Substitutions in a minibinder against a Desulfobulbales peptidase

An arginine on a surface loop is the landmark of this site on a peptidase from Desulfobulbales. Beside the loop, helices present a hydrophobic patch bordered by charged side chains, and a 71-residue minibinder lays two helices across it. The structures and binding outcomes here are all computed, and none has been measured.

Target: MTTALIVCIGNDLVADDGAGQAVHASLEAISLAAGTRLVFLGLGGIDLLEVMNGEDLLVVIDAVQLGAAPGFVHVLDWQAIPALGPRPVSGHGIGIREAIEVGRRLYPERIPTNIYLIGIEGKCFNQLGQRLSPEVAAAVPRAVDQLLRLLP

Starting binder: SPIDFLIRYLANELLDVLYNKEYFKQMAKESGNEEDIKIYKKYIKELEKEKKKLVKELKETFEIRREERKQ

Folding the sequences together gives this model.
């Protein structure tokens, strides 16, 4: 049985940073196959390591700013997942790629071999209490569809 | 929490070591100077020791946090 872990990341109190929570809510209404786990992580980062348990597939859903139009849905395999720029000394901004690299040194048996990011291009990330922008809200079903195509 | 901060700090230190190891591996690969290659290989060995220390410390810190969360 092929196992999968879906991790939705985001802060639903801050505008388009809530895109991952919206995808998580949509997925809770769906009967996922046996061997598939769904997890929400509010801030992500290094805590990604605590949820992985050797699944064959990891799909991370998160809001991104990669320069596409708001609401564009990126489907990025491991090779295409961007590293964050120069790393701040304070430990802020540990991204998906960095968390996986740390995890491979600490707990190599827990790290999936197939890793994807589904990134929803956001418009607004700085307004507390704001709803998703219309473009990002419209992207949520498309992101769910792309995720379902990756699942075994 | 203080333990969460320490975890992020140690993870960033480990990432810096991993980055520097790859940097000097690339420098050794591209160098045409045997004396420089010896220096780069020495740095890589020192960074490998630091990596092992940080991996151990980070694993221990995660275990402490896991135990605190059981309470």
């Amino acid at each position: 049985m092929t196992t999968a872990l879906i991790v939705c990341i985001g802060n639903d109190l801050v505008a388009d940073d809530g895109a991952g929570q919206a995808v998580h809510a949509s997925l809770e209404a769906i009967s996922l196959a046996a061997g598939t786990r769904l997890v929400f992580l509010g801030l992500g980062g290094i805590d990604l390591l605590e949820v992985m348990n050797g699944e064959d597939l990891l799909v991370v859903i998160d809001a991104v700013q990669l320069g596409a139009a708001p609401g564009f849905v990126h489907v990025l395999d491991w090779q295409a997942i961007p590293a964050l720029g120069p790393r701040p000394v304070s430990g802020h901004g540990i991204g998906i790629r960095e968390a996986i690299e740390v995890g491979r040194r600490l707990y190599p048996e827990r790290i999936p071999t197939n890793i994807y990011l589904i990134g929803i291009e956001g418009k607004c990330f700085n307004q507390l209490g704001q709803r998703l922008s219309p473009e990002v809200a419209a992207a949520v079903p498309r992101a769910v569809d792309q995720l379902l195509r990756l699942l075994p | 929490s203080p333990i969460d901060f320490l975890i992020r700090y140690l993870a960033n230190e480990l990432l810096d070591v991993l980055y520097n190891k790859e940097y000097f591996k690339q420098m050794a690969k591209e160098s045409g100077n045997e004396e420089d290659i010896k220096i780069y290989k020495k740095y890589i060995k020192e960074l490998e020791k630091e990596k092992k220390k940080l991996v151990k410390e980070l694993k221990e810190t995660f275990e402490i946090r896991r135990e605190e969360r059981k309470q």

Each trial modifies the reference, meaning the best design so far. Substituted residues are always the binder's, and the partners they touch are the target's.

Trial 1. Arg8→His, Leu15→Tyr and Leu58→Arg span both helices. In helix 1, Arg8 grazes Ile46 and Ile94, and Leu15 rests on Arg87, Glu98 and Val102; in helix 2, Leu58 meets Leu106. The variant looks like a far worse binder in the prediction. It has no reliable pose, but a charge against Leu106 or a bulky ring against Val102 could disrupt the packing.

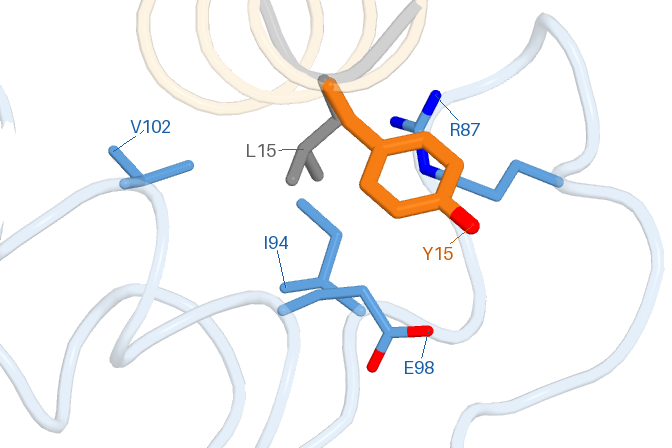
Leu15→Tyr overlaid on the reference pose near target Arg87, Glu98 and Val102, with the old side chain gray, the new orange and the target blue. The close-ups each come from a single predicted structure, whose polar contacts are dashed; the discussion ignores those that don't recur across predictions.

Trial 2. Asp16→Thr, Phe62→Val and Arg65→Gln come next. Asp16 forms a salt bridge with Arg87, Phe62 covers Leu49, Glu50 and Leu106, and Arg65 pairs with Asp47 and Glu50. It would seem that they leave predicted affinity far lower. The binder cannot be placed confidently, plausibly because charge pairing and hydrophobic bulk are removed together.

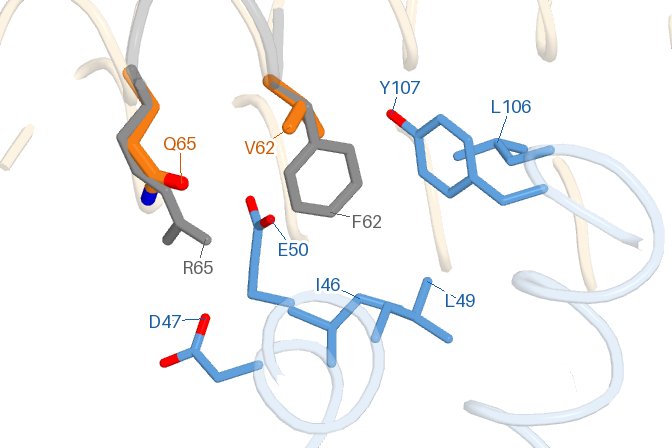
Phe62→Val and Arg65→Gln overlaid on the reference pose near target Asp47, Leu49, Glu50 and Leu106.

Trial 3. Arg8→Trp and Leu15→Trp replace the arginine skimming Ile46 and Ile94 and the leucine over Val102. When they are introduced, modelled binding is weakened. Trp8 touches Gly93, Trp15 lies on Glu98 and Glu101, and binder Phe62 loses Leu49. The indole may be too large for the leucine's seat on Val102.

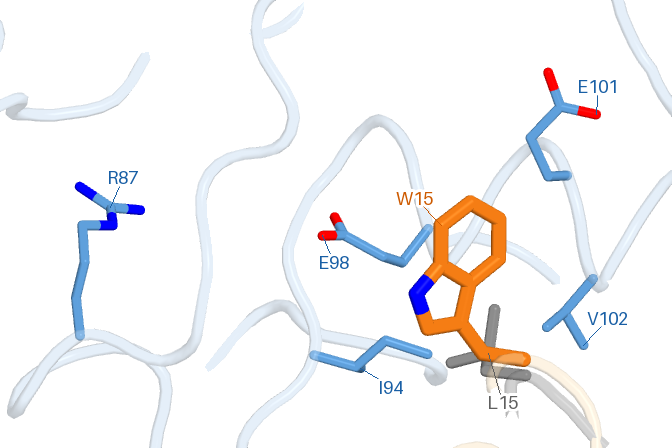
Leu15→Trp with target Glu98, Glu101 and Val102.

Trial 4. Leu6→Arg, Arg8→Gln and Lys51→Glu alter residues with no steady partner, apart from Arg8's slight touch on Ile46 and Ile94. If the binder takes these on, its engagement is expected to be enhanced, and all three enter the reference. Gln8 hydrogen-bonds to the His92 backbone, Glu51 forms a salt bridge with Arg105, and Arg6 stays free. Either new contact could explain the gain; the charge reversal at 51 suits a basic neighbour.

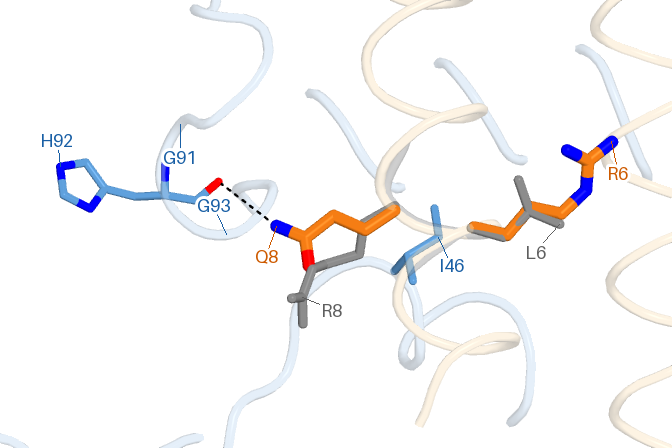
Arg8→Gln and Leu6→Arg with target Ile46, Gly91, His92 and Gly93.

Trial 5. Leu18→Glu and Leu58→Tyr replace leucines lying against Arg105 and Leu106, respectively. Predicted binding is sharply down against the reference, and no dependable pose emerges. An acid near Arg105 sounds attractive, but Leu18 may serve by covering that arginine's aliphatic stem, and Tyr58 may crowd Leu106.

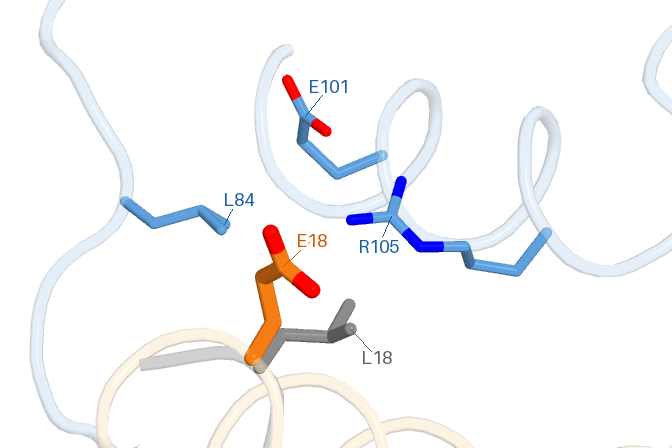
Leu18→Glu overlaid on the reference pose near target Leu84, Glu101 and Arg105.

Trial 6. Gln8→His and Phe62→Arg change the His92 backbone partner and the ring over Leu49, Glu50 and Leu106. As modelled, this variant looks like a much poorer binder. His8 shifts to Ile46, and Arg62 pairs with Glu50 while binder Arg66 loses its bridge to that acid. Position 62 apparently gives up hydrophobic packing merely to exchange one salt bridge for another.

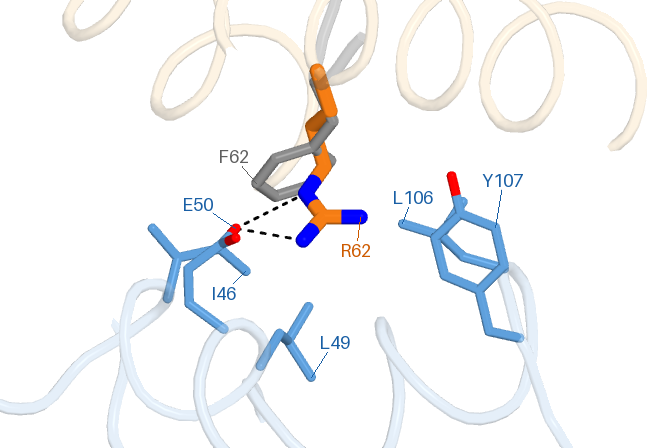
Phe62→Arg with target Leu49, Glu50 and Leu106.

Trial 7. Ile7→Trp, Leu18→Tyr and Arg65→His affect contacts with Ile46, Arg105 and the Asp47/Glu50 pair, respectively. They appear to leave computed affinity much lower. Trp7 spreads over Gly45, Ile46 and Val102, Tyr18 hydrogen-bonds to Arg105, and His65 trades salt bridges for hydrogen bonds. Binder Ala11 loses Ile46 and binder Phe62 loses Leu106, suggesting that the new rings displace existing packing.

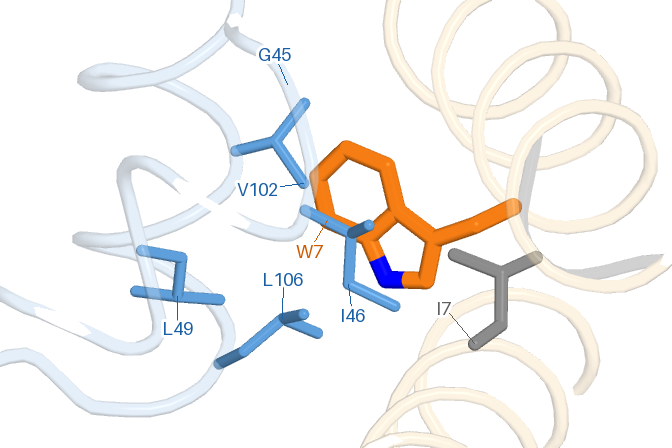
Ile7→Trp with target Gly45, Ile46 and Val102.

Trial 8. Ala11→Ile, Tyr19→Trp and Val55→Tyr all add bulk. Ala11 sits on Ile46, Tyr19 on Gly85, and Val55 on Arg105 and Leu106. With these introduced, predicted binding is greatly weakened. The pose is uncertain, though crowding where small side chains approach the target is a reasonable guess.

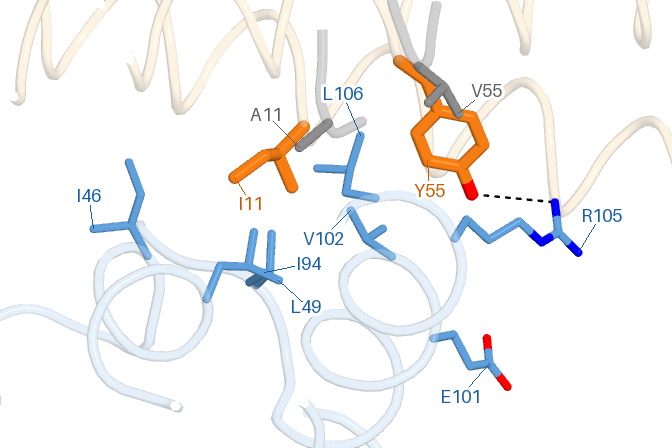
Val55→Tyr and Ala11→Ile with target Ile46, Val102, Arg105 and Leu106.

Trial 9. Asn12→Glu and Leu58→Lys put charges where Asn12 hydrogen-bonds to Arg87 and Leu58 touches Leu106. If the binder adopts both, its engagement is expected to be severely impaired. No trustworthy pose results. Glutamate could in principle pair with Arg87, so burying lysine is the likelier cost, although the two are not separated.

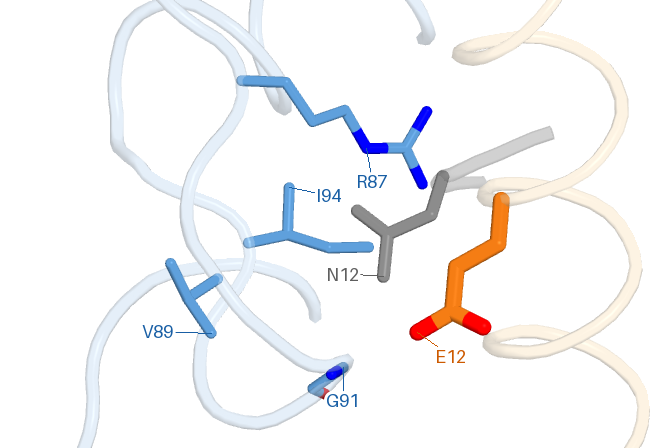
Asn12→Glu with target Arg87, Val89, Gly91 and Ile94.

Trial 10. Tyr9→Glu, Leu58→Arg and Arg66→Tyr come together. Tyr9 has no steady partner, Leu58 contacts Leu106, and Arg66 bonds to Glu50 and Tyr107 while lying near the like-charged Arg110. Computed binding is far down on the reference, with no settled placement. Any relief of repulsion from Arg110 is probably outweighed by losing the salt bridge or charging position 58.

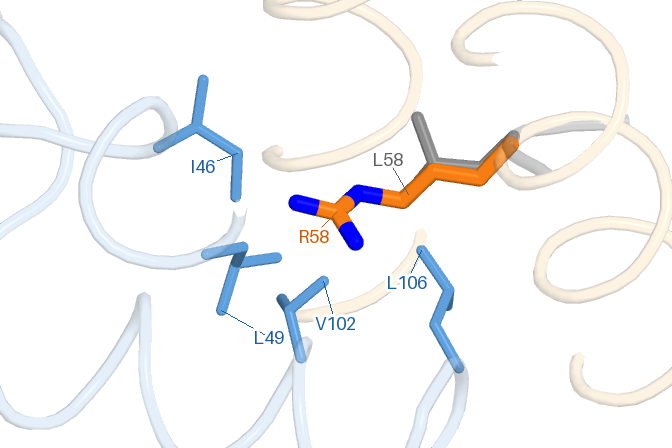
Leu58→Arg overlaid on the reference pose near target Leu49, Val102 and Leu106.

Trial 11. Glu13→Thr changes a residue without lasting contacts, and Phe62→Met replaces the ring on Leu49, Glu50 and Leu106. In the prediction this looks like neither a better nor a worse binder, so the reference stays. Met62 nestles against Ile46, Leu49 and Tyr107; elsewhere, binder Arg69 gains a bridge to Asp47 and binder Ala11 loses Ile46. A flexible hydrophobic chain seems able to stand in for the ring.

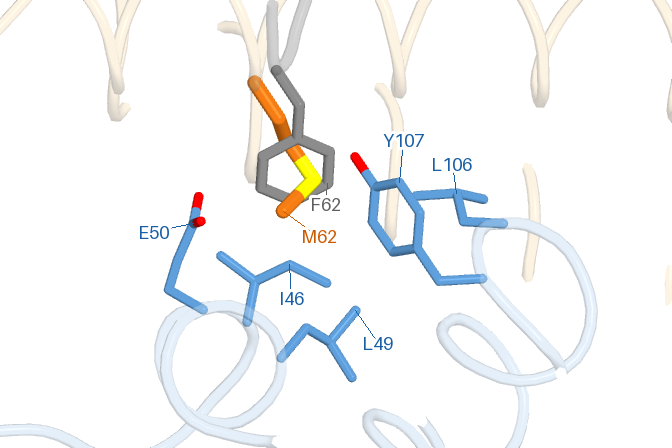
Phe62→Met with target Ile46, Leu49 and Tyr107.

Trial 12. Asn12→Gln lengthens the amide bonded to Arg87, and Leu15→Gln replaces the leucine on Ile94, Glu98 and Val102. The pair would seem to leave predicted affinity lower. Gln12 only brushes His92 and Ile94, and Gln15 keeps just Glu98. Both the lost hydrogen bond and the lost nonpolar packing may contribute.

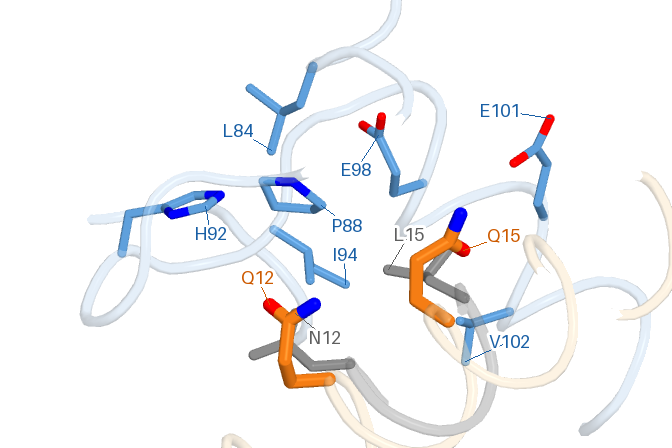
Leu15→Gln and Asn12→Gln with target His92, Ile94, Glu98 and Val102.

Trial 13. Asn20→Asp and Glu22→Val change helix 1 residues that make no consistent target contact. When they are introduced, modelled binding is improved, and both are carried into the reference. Asp20 remains free, but Val22 settles on Leu84, and binder Tyr19 gains packing against Leu84 and Arg87 plus a hydrogen bond to Glu98. Binder Ile7 loses Ile46. A nonpolar residue at 22 probably helps seat this end of the helix against the target loop.

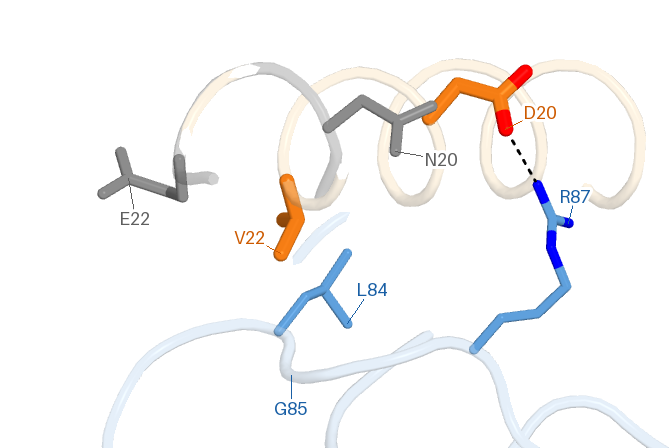
Glu22→Val and Asn20→Asp with target Leu84, Gly85 and Arg87.

Trial 14. Leu15→Gln, Leu18→Ile and Leu58→Ile replace three leucines. Leu15 touches Ile94, Glu98 and Val102, Leu18 spans Leu84 and Arg105, and Leu58 meets Leu106. With these, engagement is predicted to be badly impaired. Gln15 hydrogen-bonds to Glu101 but leaves Ile94 and Val102, Ile18 exchanges Leu84 for Val102, and Ile58 keeps Leu106. Binder Tyr19 loses much of its loop packing, which points toward helix 1 as the trouble.

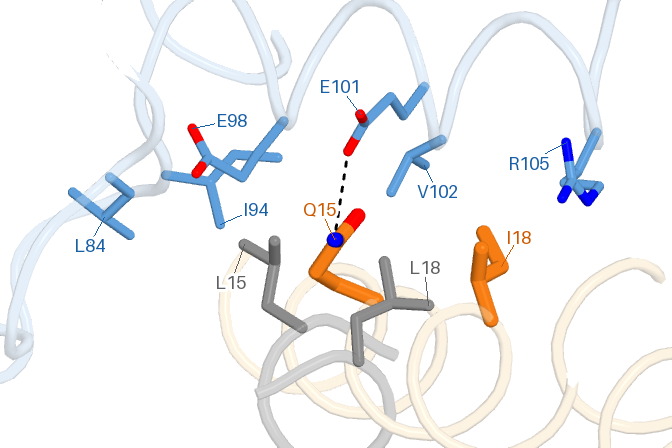
Leu15→Gln and Leu18→Ile with target Leu84, Glu101, Val102 and Arg105.

Trial 15. Lys52→Ala and Glu57→Gln neutralize helix 2 residues lacking stable target partners. Predicted binding is essentially flat, and the reference is kept. Neither new side chain engages the target, which presumably explains the indifference.

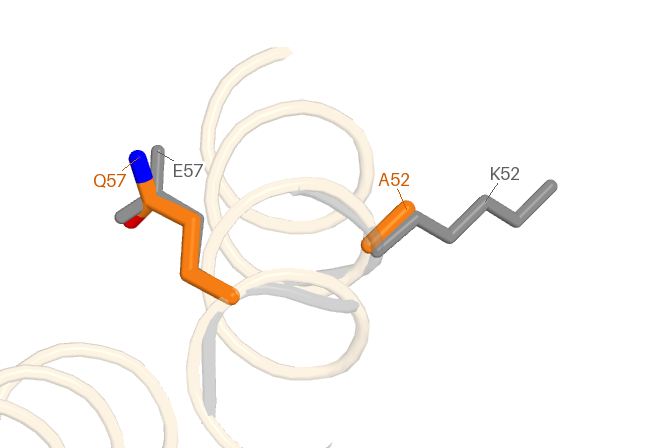
Lys52→Ala and Glu57→Gln, with no target residue near enough to draw.

Trial 16. Ala11→Met, Tyr19→Val and Arg65→Asn reach across the interface. Ala11 faces Ile46, Tyr19 lies along Leu84, Pro86, Arg87 and Pro88 while bonding to Glu98, and Arg65 bridges Asp47 and Glu50. The modelled variant looks like a far worse binder. Met11 adds Ile94 and Val102, but Val19 retains only Arg87, Asn65 scarcely reaches Glu50, and binder Arg66 loses Glu50 and Tyr107. Loosening both ends likely outweighs any added packing between them.

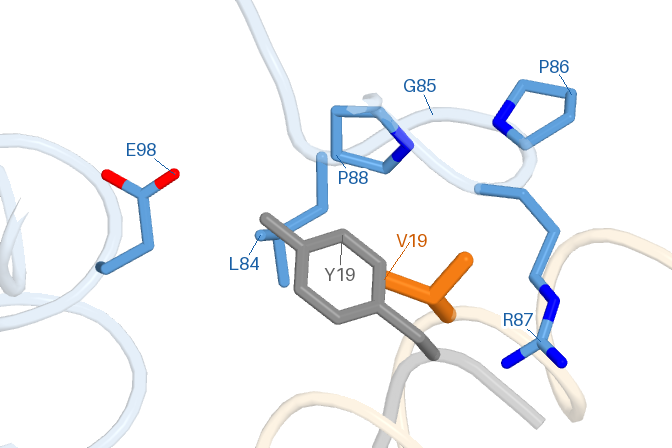
Tyr19→Val with target Leu84, Pro86, Arg87, Pro88 and Glu98.

The best design is that of trial 13, carrying Leu6→Arg, Arg8→Gln, Asn20→Asp, Glu22→Val and Lys51→Glu. It is predicted to bind far better than the start, with a confidently modelled interface.

Final binder: SPIDFRIQYLANELLDVLYDKVYFKQMAKESGNEEDIKIYKKYIKELEKEEKKLVKELKETFEIRREERKQ

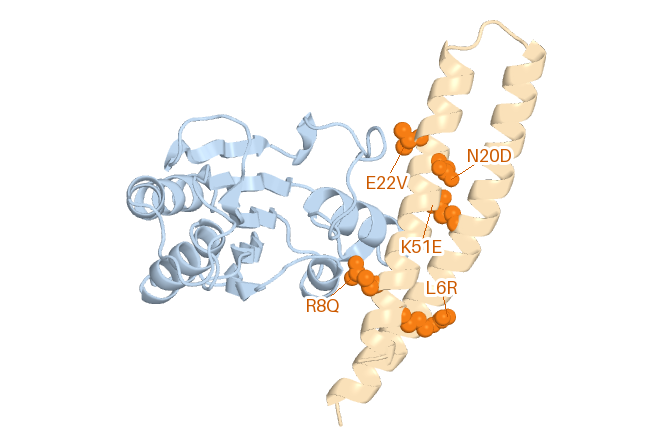
The final complex, with the target pale blue, the binder pale orange and side chains that differ from the start as orange spheres.

The predictions favor a hydrophobic centre of closely fitting side chains: binder Ala11 on Ile46, Leu14 and Leu15 on Val102, Val55, Leu58 and Lys59's stem around Leu106, and phenylalanine or methionine at 62 against Leu49. Toward the target loop, they favor nonpolar Leu18 and Val22 on Leu84, with Tyr19 supplying both a ring and a hydrogen bond. Around the rim they favor complementary charges: binder Asp16 for Arg87, Glu51 for Arg105, and Arg65 and Arg66 for the acidic Asp47/Glu50 patch.

They disfavor designs with charge at 58 or 62, polar or aromatic replacements at 15, extra bulk at 11 or 55, or no arginine at 65. Because every trial combines substitutions, these preferences at single positions remain inferences. Both predicted gains come from keeping the central side chains and recruiting little-used positions at the edge.